The target is a copper resistance protein from Alteromonadales.

Target sequence: MYGKSLLMGVAFLPVLAVAEHAEEDWPEPVKEYHTGQVLFDRLELTRTNEEENLAVWDMMAWYGGDYHRFVFKSEGENVQDDGESTDLESAELLYGYLVSPFWSFQGGIGTRGTLSSDASMENYAVVSFMGLAPYWFEMDNSLMMNEEGDVQFVSETEYEWQLTQTSYLQPRIELTANLTDSDKYERQSGLSNLRVGLRYRHEINRELAPYIGVYWNGALGNTADEMKRMGEDTTETGVVLGARVWF

Starting binder: DLAERAKKLLKKYAKYLGILPDADIEIEEEDENTVVVYWGNRKGRFVRKKGEKKAKLRANIPKGQIVIEEEED

Structure prediction before any mutation:
């Protein structure tokens, strides 16, 4: 809702307050503006301390008005060394609503898993509270429940330190907590993961910004204990080279 | 006028919007009731409904949307 009247039933009042080209293509009888965009926040090549090479994507597309939007988000990685190991971290369809000038609430459904000929996908409902805290701290706090009733919480905070008009230093922290155990998905309750990263981004133009960065990722609590029991390393570091792209 | 109002609003919220004091703010006038505003790597629209004093700055960011209402005095 734009703060003015939304369309009266089947009729929109003409409003000329649109995306750059909407008026010339199709006259909108609509009282609120609708816009859409595709963002690839990360298109990365990563070299881990275990000498693995990863290709990573993190994208979202949205369409909506001032206070409501439909959102598709997807994140994942491909381990380049075997070429068939693609992990879908998430693919989500969300409906969002703006609840304050800088904060939104989103809800919807998602799926994740390893993409293979024998893929077994985890399906879940998700709610998220996200936006900007003062001093440009971008936050995303998500609560997820899957088909087994397993519950997970993920919190991401990111700061965008503008060094020049075109250069940014961008620390990022992501914390994962499993509120339940999951036998099916082999998850251990408690705080499970912390990821900390830092990237330096240079904006060639508004639509394209290459970057380089580093990160540390570590399992926590019961998750780390289980990984140690299985002989797995609980931490990972890496170097990333990537780009952020808007459409 | 609308462009000047948009600039004032951006400076009012500069700390929240991550705008450096000497940052270039680009404004493109779309029509008499809409300007497009750029700051850093962000794009927003400052929109006034025809014949009204109130206007809104809208922007999309990776973590959702920003909508800031403004009224001309």
């Amino acid at each position: 809702m734009y703060g003015k009247s939304l369309l009266m039933g089947v009729a929109f009042l003409p409003v000329l307050a649109v995306a750059e080209h909407a008026e010339e293509d199709w006259p909108e009888p609509v009282k609120e503006y609708h816009t859409g965009q595709v963002l690839f926040d990360r298109l990365e090549l990563t070299r881990t301390n275990e000498e693995e090479n990863l290709a990573v994507w993190d994208m979202m597309a949205w369409y909506g008005g001032d206070y409501h939007r439909f959102v598709f988000k997807s994140e994942g990685e491909n381990v380049q060394d075997d070429g068939e190991s693609t992990d879908l971290e998430s693919a989500e369809l969300l409906y969002g609503y703006l609840v304050s000038p800088f904060w939104s609430f989103q809800g919807g459904i998602g799926t994740r898993g390893t993409l293979s000929s024998d893929a077994s996908m985890e399906n879940y409902a998700v709610v998220s509270f996200m936006g900007l805290a003062p001093y440009w701290f971008e936050m995303d706090n998500s609560l997820m429940m899957n088909e087994e009733g397993d519950v997970q919480f993920v919190s991401e905070t990111e700061y965008e330190w503008q060094l020049t008009q075109t250069s940014y230093l961008q620390p990022r922290i992501e914390l994962t907590a499993n509120l339940t155990d999951s036998d099916k998905y082999e998850r251990q309750s408690g705080l499970s993961n912390l990821r900390v990263g830092l990237r330096y981004r240079h904006e060639i133009n508004r639509e394209l910004a290459p970057y380089i960065g580093v990160y540390w990722n570590g399992a926590l609590g019961n998750t780390a204990d289980e990984m140690k029991r299985m002989g797995e390393d609980t931490t990972e570091t890496g170097v990333v080279l990537g780009a952020r792209v808007w459409f | 006028d609308l462009a000047e109002r948009a600039k004032k609003l951006l400076k009012k919220y500069a700390k929240y919007l991550g705008i450096l004091p000497d940052a270039d703010i680009e404004i493109e006038e779309e029509d008499e009731n809409t300007v497009v505003v750029y700051w850093g790597n962000r794009k927003g629209r400052f929109v006034r409904k025809k014949g009204e004093k109130k206007a809104k700055l809208r922007a999309n960011i990776p973590k959702g949307q920003i909508v800031i209402e403004e009224e001309e005095d």

Nothing here was measured at the bench: every structure and every effect on binding is a computed prediction.

The first step puts tyrosine in place of the binder's Gly40, isoleucine in place of Lys56 and histidine in place of Lys63. The prediction places this variant far below the starting design, which remains the reference. Originally, Lys56 hydrogen-bonds to target Tyr67, and Lys63 forms salt bridges with target Glu156 and Glu158. The variant has no reliable placement, so no single substitution can be blamed.

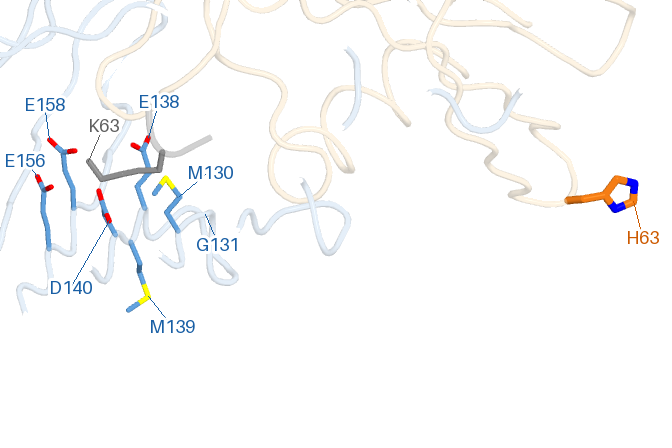
Histidine in place of Lys63, overlaid on the earlier pose near target Glu138, Glu156 and Glu158, with the old side chain gray, the new one orange and the target blue. Throughout, dashed lines are the polar contacts of just the one model drawn; the description keeps to bonds found in a majority of the models.

With alanine in place of Thr34, predicted affinity is about the same, and the reference stands. This second-strand threonine only grazes target Tyr33 and alanine makes no lasting contact, so the side chain probably contributes little.

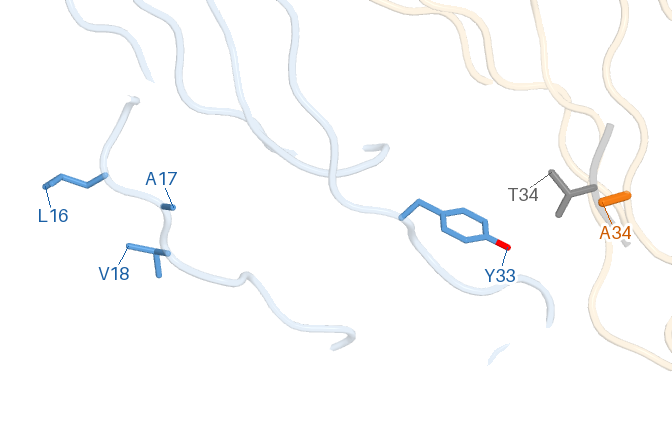
Alanine in place of Thr34, with target Tyr33.

Histidine in place of Tyr13, together with isoleucine in place of Gln65, improves predicted binding, and both are carried forward. In the helix, histidine gives up most of tyrosine's contact with target Phe102. In the fifth strand, isoleucine trades glutamine's hydrogen bonds to the target backbone for packing against target Asp66 and Arg69. A β-branched residue suits a strand, though either substitution could be responsible.

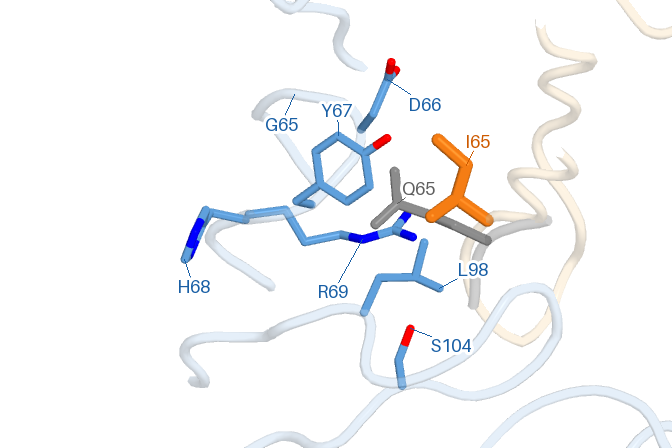
Isoleucine in place of Gln65, with target Asp66, Arg69 and Leu98.

Given threonine in place of Ile61, the binder is expected to hold the target far less firmly, so isoleucine stays. This loop residue lies against target Leu132 and Trp136. Threonine offers just a backbone hydrogen bond to target Gln37, and the binder's Leu17, Trp39 and Arg42 all lose Trp136. Ile61 seems to organize a hydrophobic cluster.

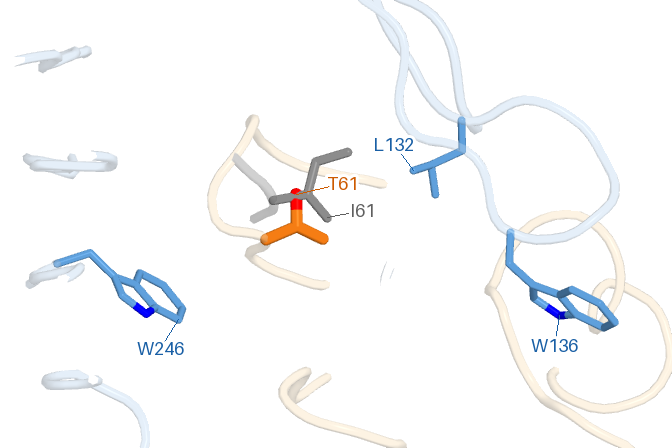
Threonine in place of Ile61, with target Leu132 and Trp136.

If aspartate is put in place of Lys56, the target should find a tighter partner, and this becomes the reference. The fourth-strand lysine's salt bridge to target Asp66 disappears, and aspartate merely brushes target Tyr67. Elsewhere, the binder's Asn60 gains a hydrogen bond to target Arg69. The benefit may be indirect, since the local contacts do not explain it.

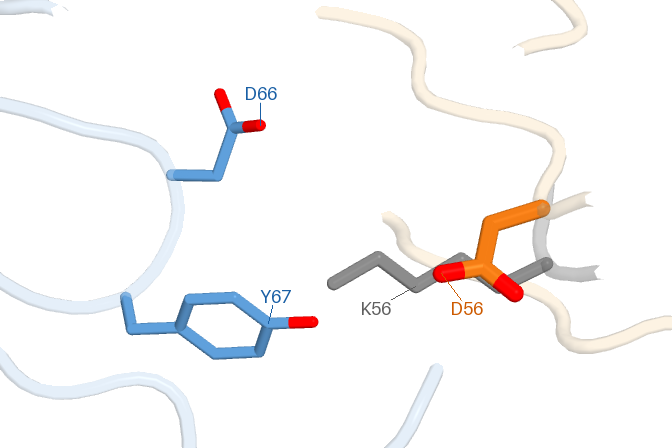
Aspartate in place of Lys56, with target Asp66 and Tyr67.

Next come isoleucine in place of Leu17, glutamine in place of Lys63 and alanine in place of Ile65. The computed effect is unfavorable, and none is kept. Position 17 still meets target Trp136, but glutamine loses the salt bridge to target Glu156, and alanine no longer reaches target Arg69. Either loss could matter.

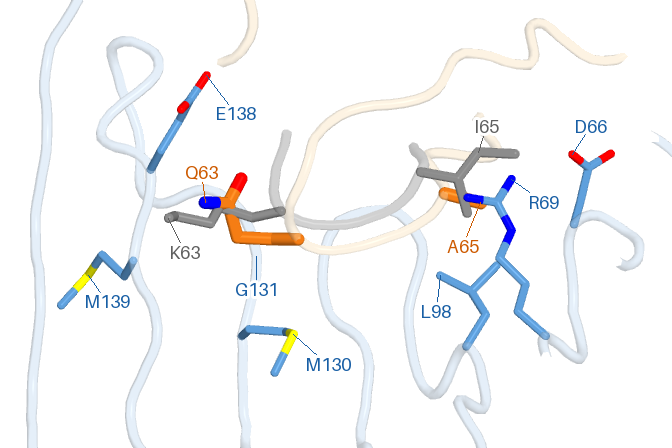
Glutamine in place of Lys63 and alanine in place of Ile65, with target Asp66, Arg69 and Glu138.

Proline in place of Leu20, alanine in place of Gly44 and proline in place of Arg48 are together predicted to rank above the reference, and all are adopted. Positions 20 and 44 make no lasting target contact afterwards. In the third strand, Pro48 rests against target Val30, where arginine had no steady partner, and the binder's Arg45 gains target Tyr33. The new nonpolar contact is a plausible contributor, though this step cannot isolate it.

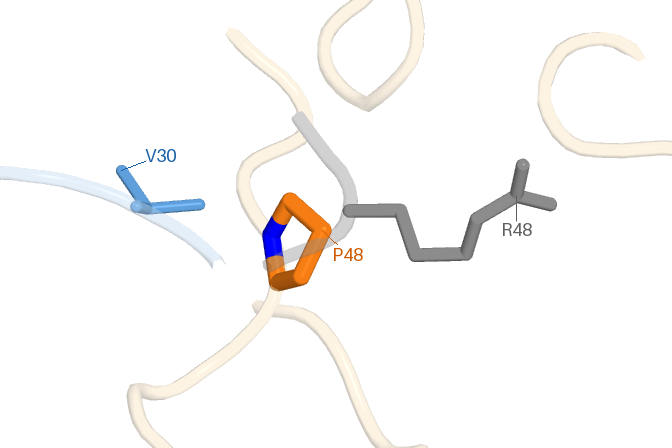
Proline in place of Arg48, with target Val30.

With asparagine in place of Val47, modelled affinity falls, and valine is retained. Both residues only skim the target near Val30, but the binder's Arg45 loses target Tyr33 and its Lys50 loses target Glu28. Valine, the better strand former, may keep these neighbors in position.

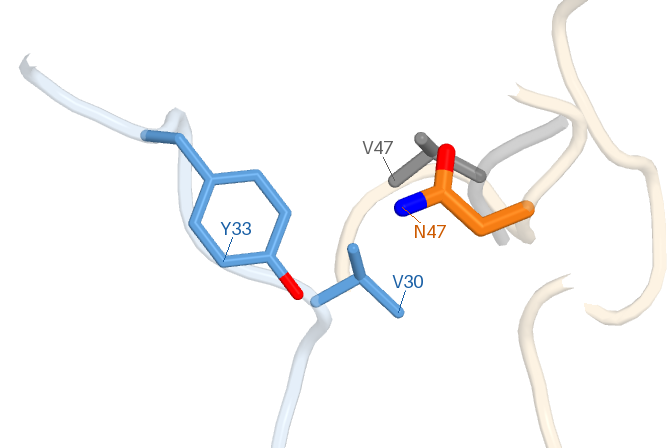
Asparagine in place of Val47, with target Val30 and Tyr33.

Isoleucine in place of Pro48 greatly weakens predicted binding and is dropped. The contact with target Val30 vanishes and the binder moves, breaking its helix's backbone hydrogen bonds to target Tyr135 and Trp136. Hydrophobicity alone is apparently not enough here; proline's compact ring or constrained backbone probably matters.

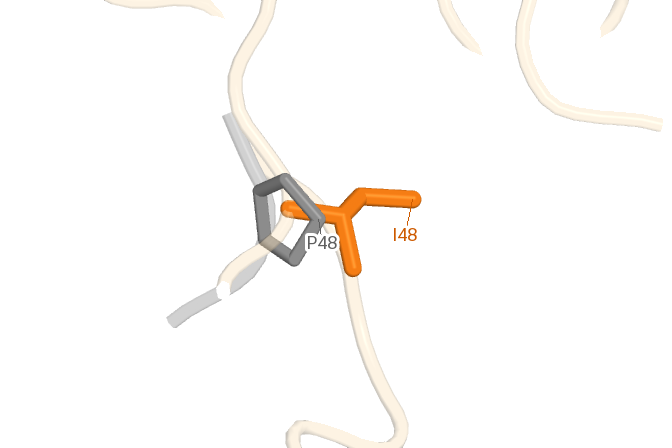
Isoleucine in place of Pro48, with the old binder overlaid on the new pose and no target residue near enough to draw.

With tyrosine in place of Arg45 and serine in place of Lys63, the modelled binder grips far less firmly, and the reference is unchanged. Tyrosine fails to keep arginine's contact with target Tyr33. Serine stays beside target Gly131 but loses the Glu156 salt bridge, and the binder's Asn60 and Pro62 lose interactions with target Trp62. This step alone cannot apportion the damage.

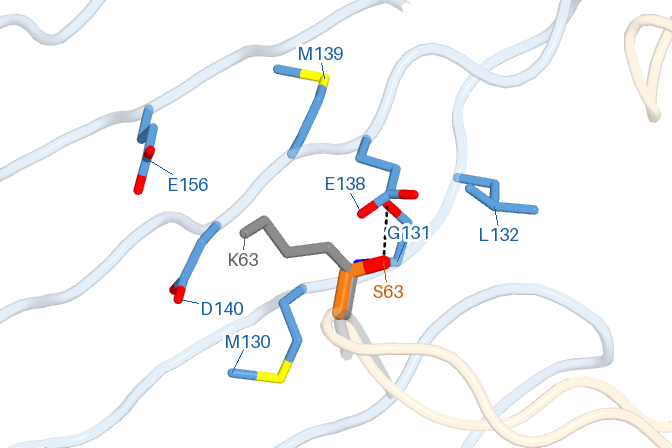
Serine in place of Lys63, with target Met130, Gly131 and Glu156.

Put methionine in place of Arg42, and the target is predicted to find a looser partner, so arginine stays. Both side chains lie against target Trp136, but the binder's Ile61 now loses that ring, and its Lys15 loses a backbone hydrogen bond to target Tyr135. Arginine's charged, flat tip may suit this aromatic surface better.

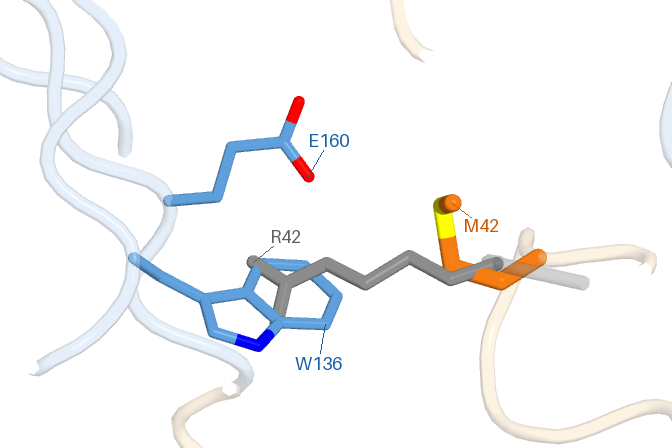
Methionine in place of Arg42, with target Trp136 and Glu160.

For tyrosine in place of Pro62, the computed effect is strongly unfavorable, and proline is kept. This loop proline nestles among target Leu39, Trp62 and Trp246, its backbone hydrogen-bonded to target Arg69. Tyrosine instead reaches target Met60, Met130 and Gln106, and the binder is displaced, losing contacts as distant as target Val30. The larger ring presumably cannot fit the original site.

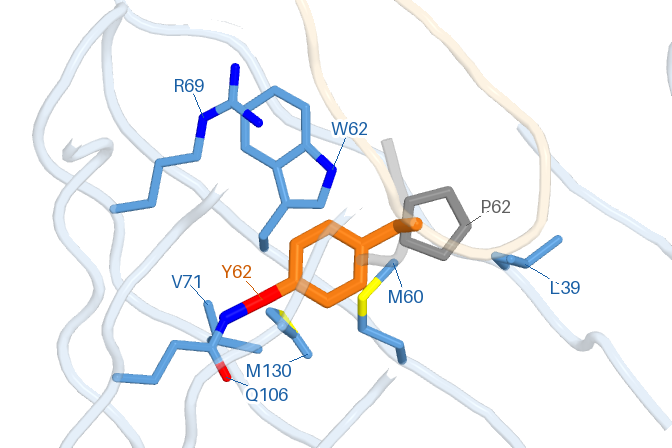
Tyrosine in place of Pro62, with target Leu39, Met60, Trp62, Gln106 and Met130.

Aspartate in place of Glu26 and tryptophan in place of Ile61 put the design below the reference in the prediction, and neither is kept. Position 26, in the first strand, loses only a glancing contact with target Arg206. Tryptophan retains target Leu132 and Trp136 and adds Met130, Gly131 and Glu138, but the binder resettles and loses contacts with target Glu203 and Tyr33. Bulk is the likelier cause, though untested alone.

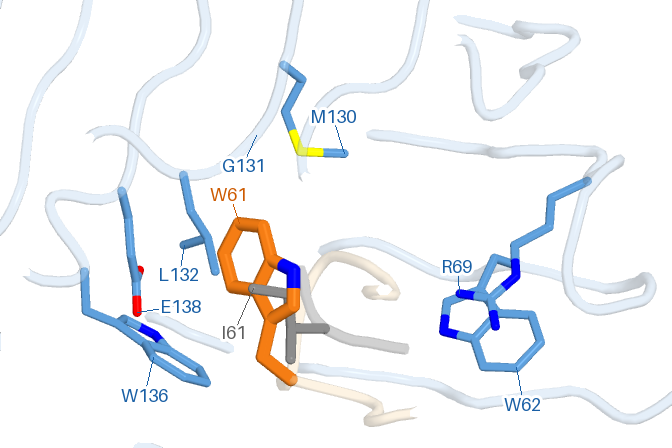
Tryptophan in place of Ile61, with target Met130, Leu132, Trp136 and Glu138.

With aspartate in place of Lys53, phenylalanine in place of Asn60 and serine in place of Lys63, expected affinity is diminished, and the reference holds. Loop position 53 has no steady partner either way. Phenylalanine still lies against target Trp62 but cannot make asparagine's hydrogen bonds to that residue and target Arg69. Serine exchanges the salt bridge for a hydrogen bond to target Glu138.

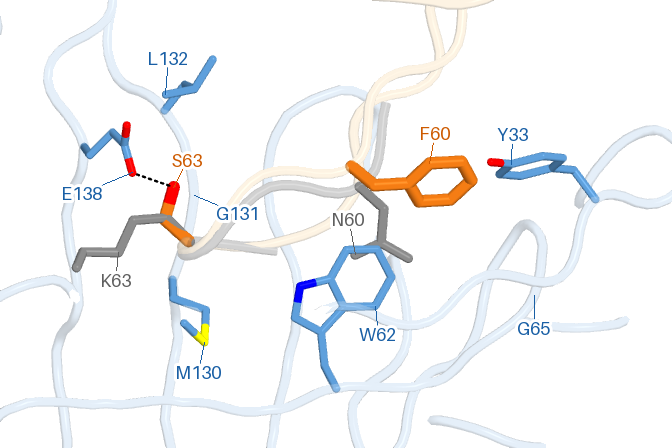
Serine in place of Lys63 and phenylalanine in place of Asn60, with target Trp62, Gly131 and Glu138.

Serine in place of Lys63, by itself, leaves predicted binding about the same, and lysine is retained. Serine preserves the backbone pairing with target Gly131 and hydrogen-bonds to target Glu138, so the salt bridge looks dispensable. The earlier losses involving serine therefore probably arose from its companions: Tyr45 in one case, and Phe60 more plausibly than Asp53 in the other.

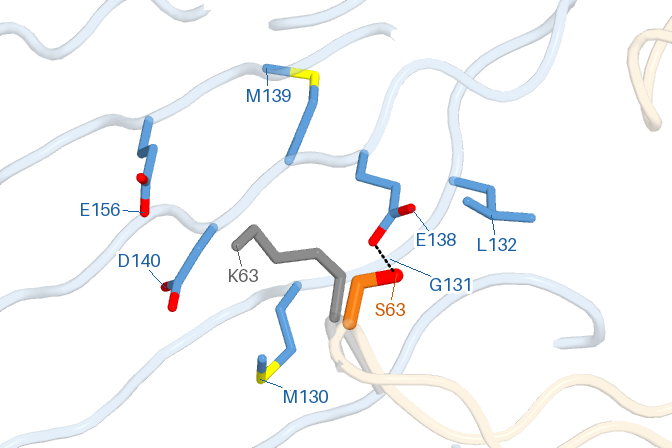
Serine in place of Lys63, with target Gly131, Glu138 and Glu156.

With serine in place of Glu30 and lysine in place of Ile65, the binder is predicted to hold about as firmly, and the reference stays. Position 30, in the first strand, loses only a marginal contact with target Tyr33. Lysine covers much of isoleucine's surface, from target Asp66 to Arg69, and hydrogen-bonds to the backbone of target Gly65, perhaps offsetting its repulsion by Arg69.

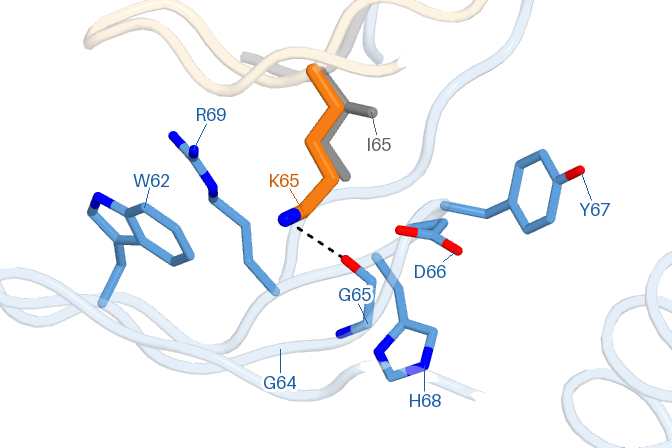
Lysine in place of Ile65, with target Gly65, Asp66, Tyr67, His68 and Arg69.

With tyrosine in place of Lys15, leucine in place of Gly40 and proline in place of Lys63, the target should find a far looser partner, and none is adopted. The binder docks differently, with Tyr15 against target Leu39, Met60 and Met130, and Leu40 against target Asp66. Positions 15 and 63 both lose their backbone pairing with the target. Proline lacks an amide hydrogen, which could explain the loss at 63, but any of the substitutions may contribute.

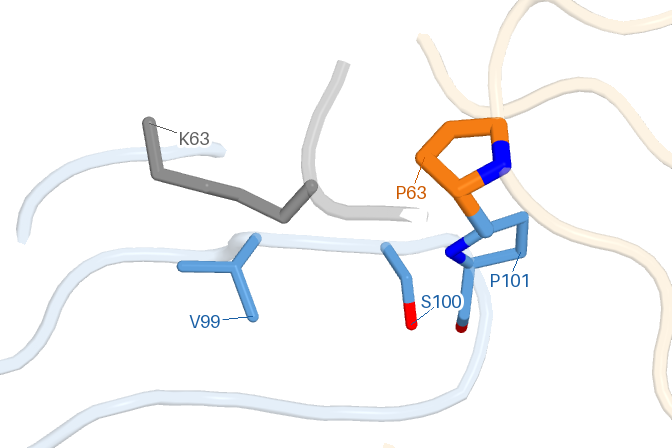
Proline in place of Lys63, with the old binder overlaid on the new pose, near target Ser100 and Pro101.

The best design thus carries His13, Pro20, Ala44, Pro48, Asp56 and Ile65. It is predicted to bind far better than the start, with a confidently modelled interface.

Final binder: DLAERAKKLLKKHAKYLGIPPDADIEIEEEDENTVVVYWGNRKARFVPKKGEKKADLRANIPKGIIVIEEEED

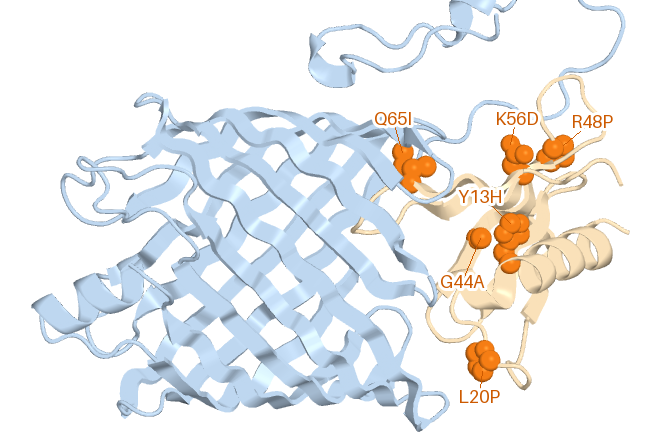
The final complex, with the target pale blue, the binder pale orange and the side chains that differ from the start as orange spheres.

For this target, the predictions favor closely fitted nonpolar side chains supported by backbone hydrogen bonds. In the binder, Ile61 belongs against target Leu132 and Trp136, with Leu17, Trp39 and Arg42 around that same tryptophan. Pro62 suits the site formed by target Leu39, Trp62 and Trp246, and Pro48 suits target Val30, with Val47 alongside. The binder's Tyr16, Ile66 and Ile68 cover target Phe102, although they were never varied.

On less direct evidence, the predictions favor Arg45 against target Tyr33 and a hydrogen-bonding asparagine at 60. Position 63 accepts lysine or serine, both paired with the backbone of target Gly131; position 65 appears to accept isoleucine or lysine; and aspartate is preferred to lysine at 56. They argue against a small polar residue and probably a bulky one at 61, tyrosine at 62, isoleucine at 48, asparagine at 47 and methionine at 42. Larger residues at Gly40 also warrant caution, though they were tried only in combination.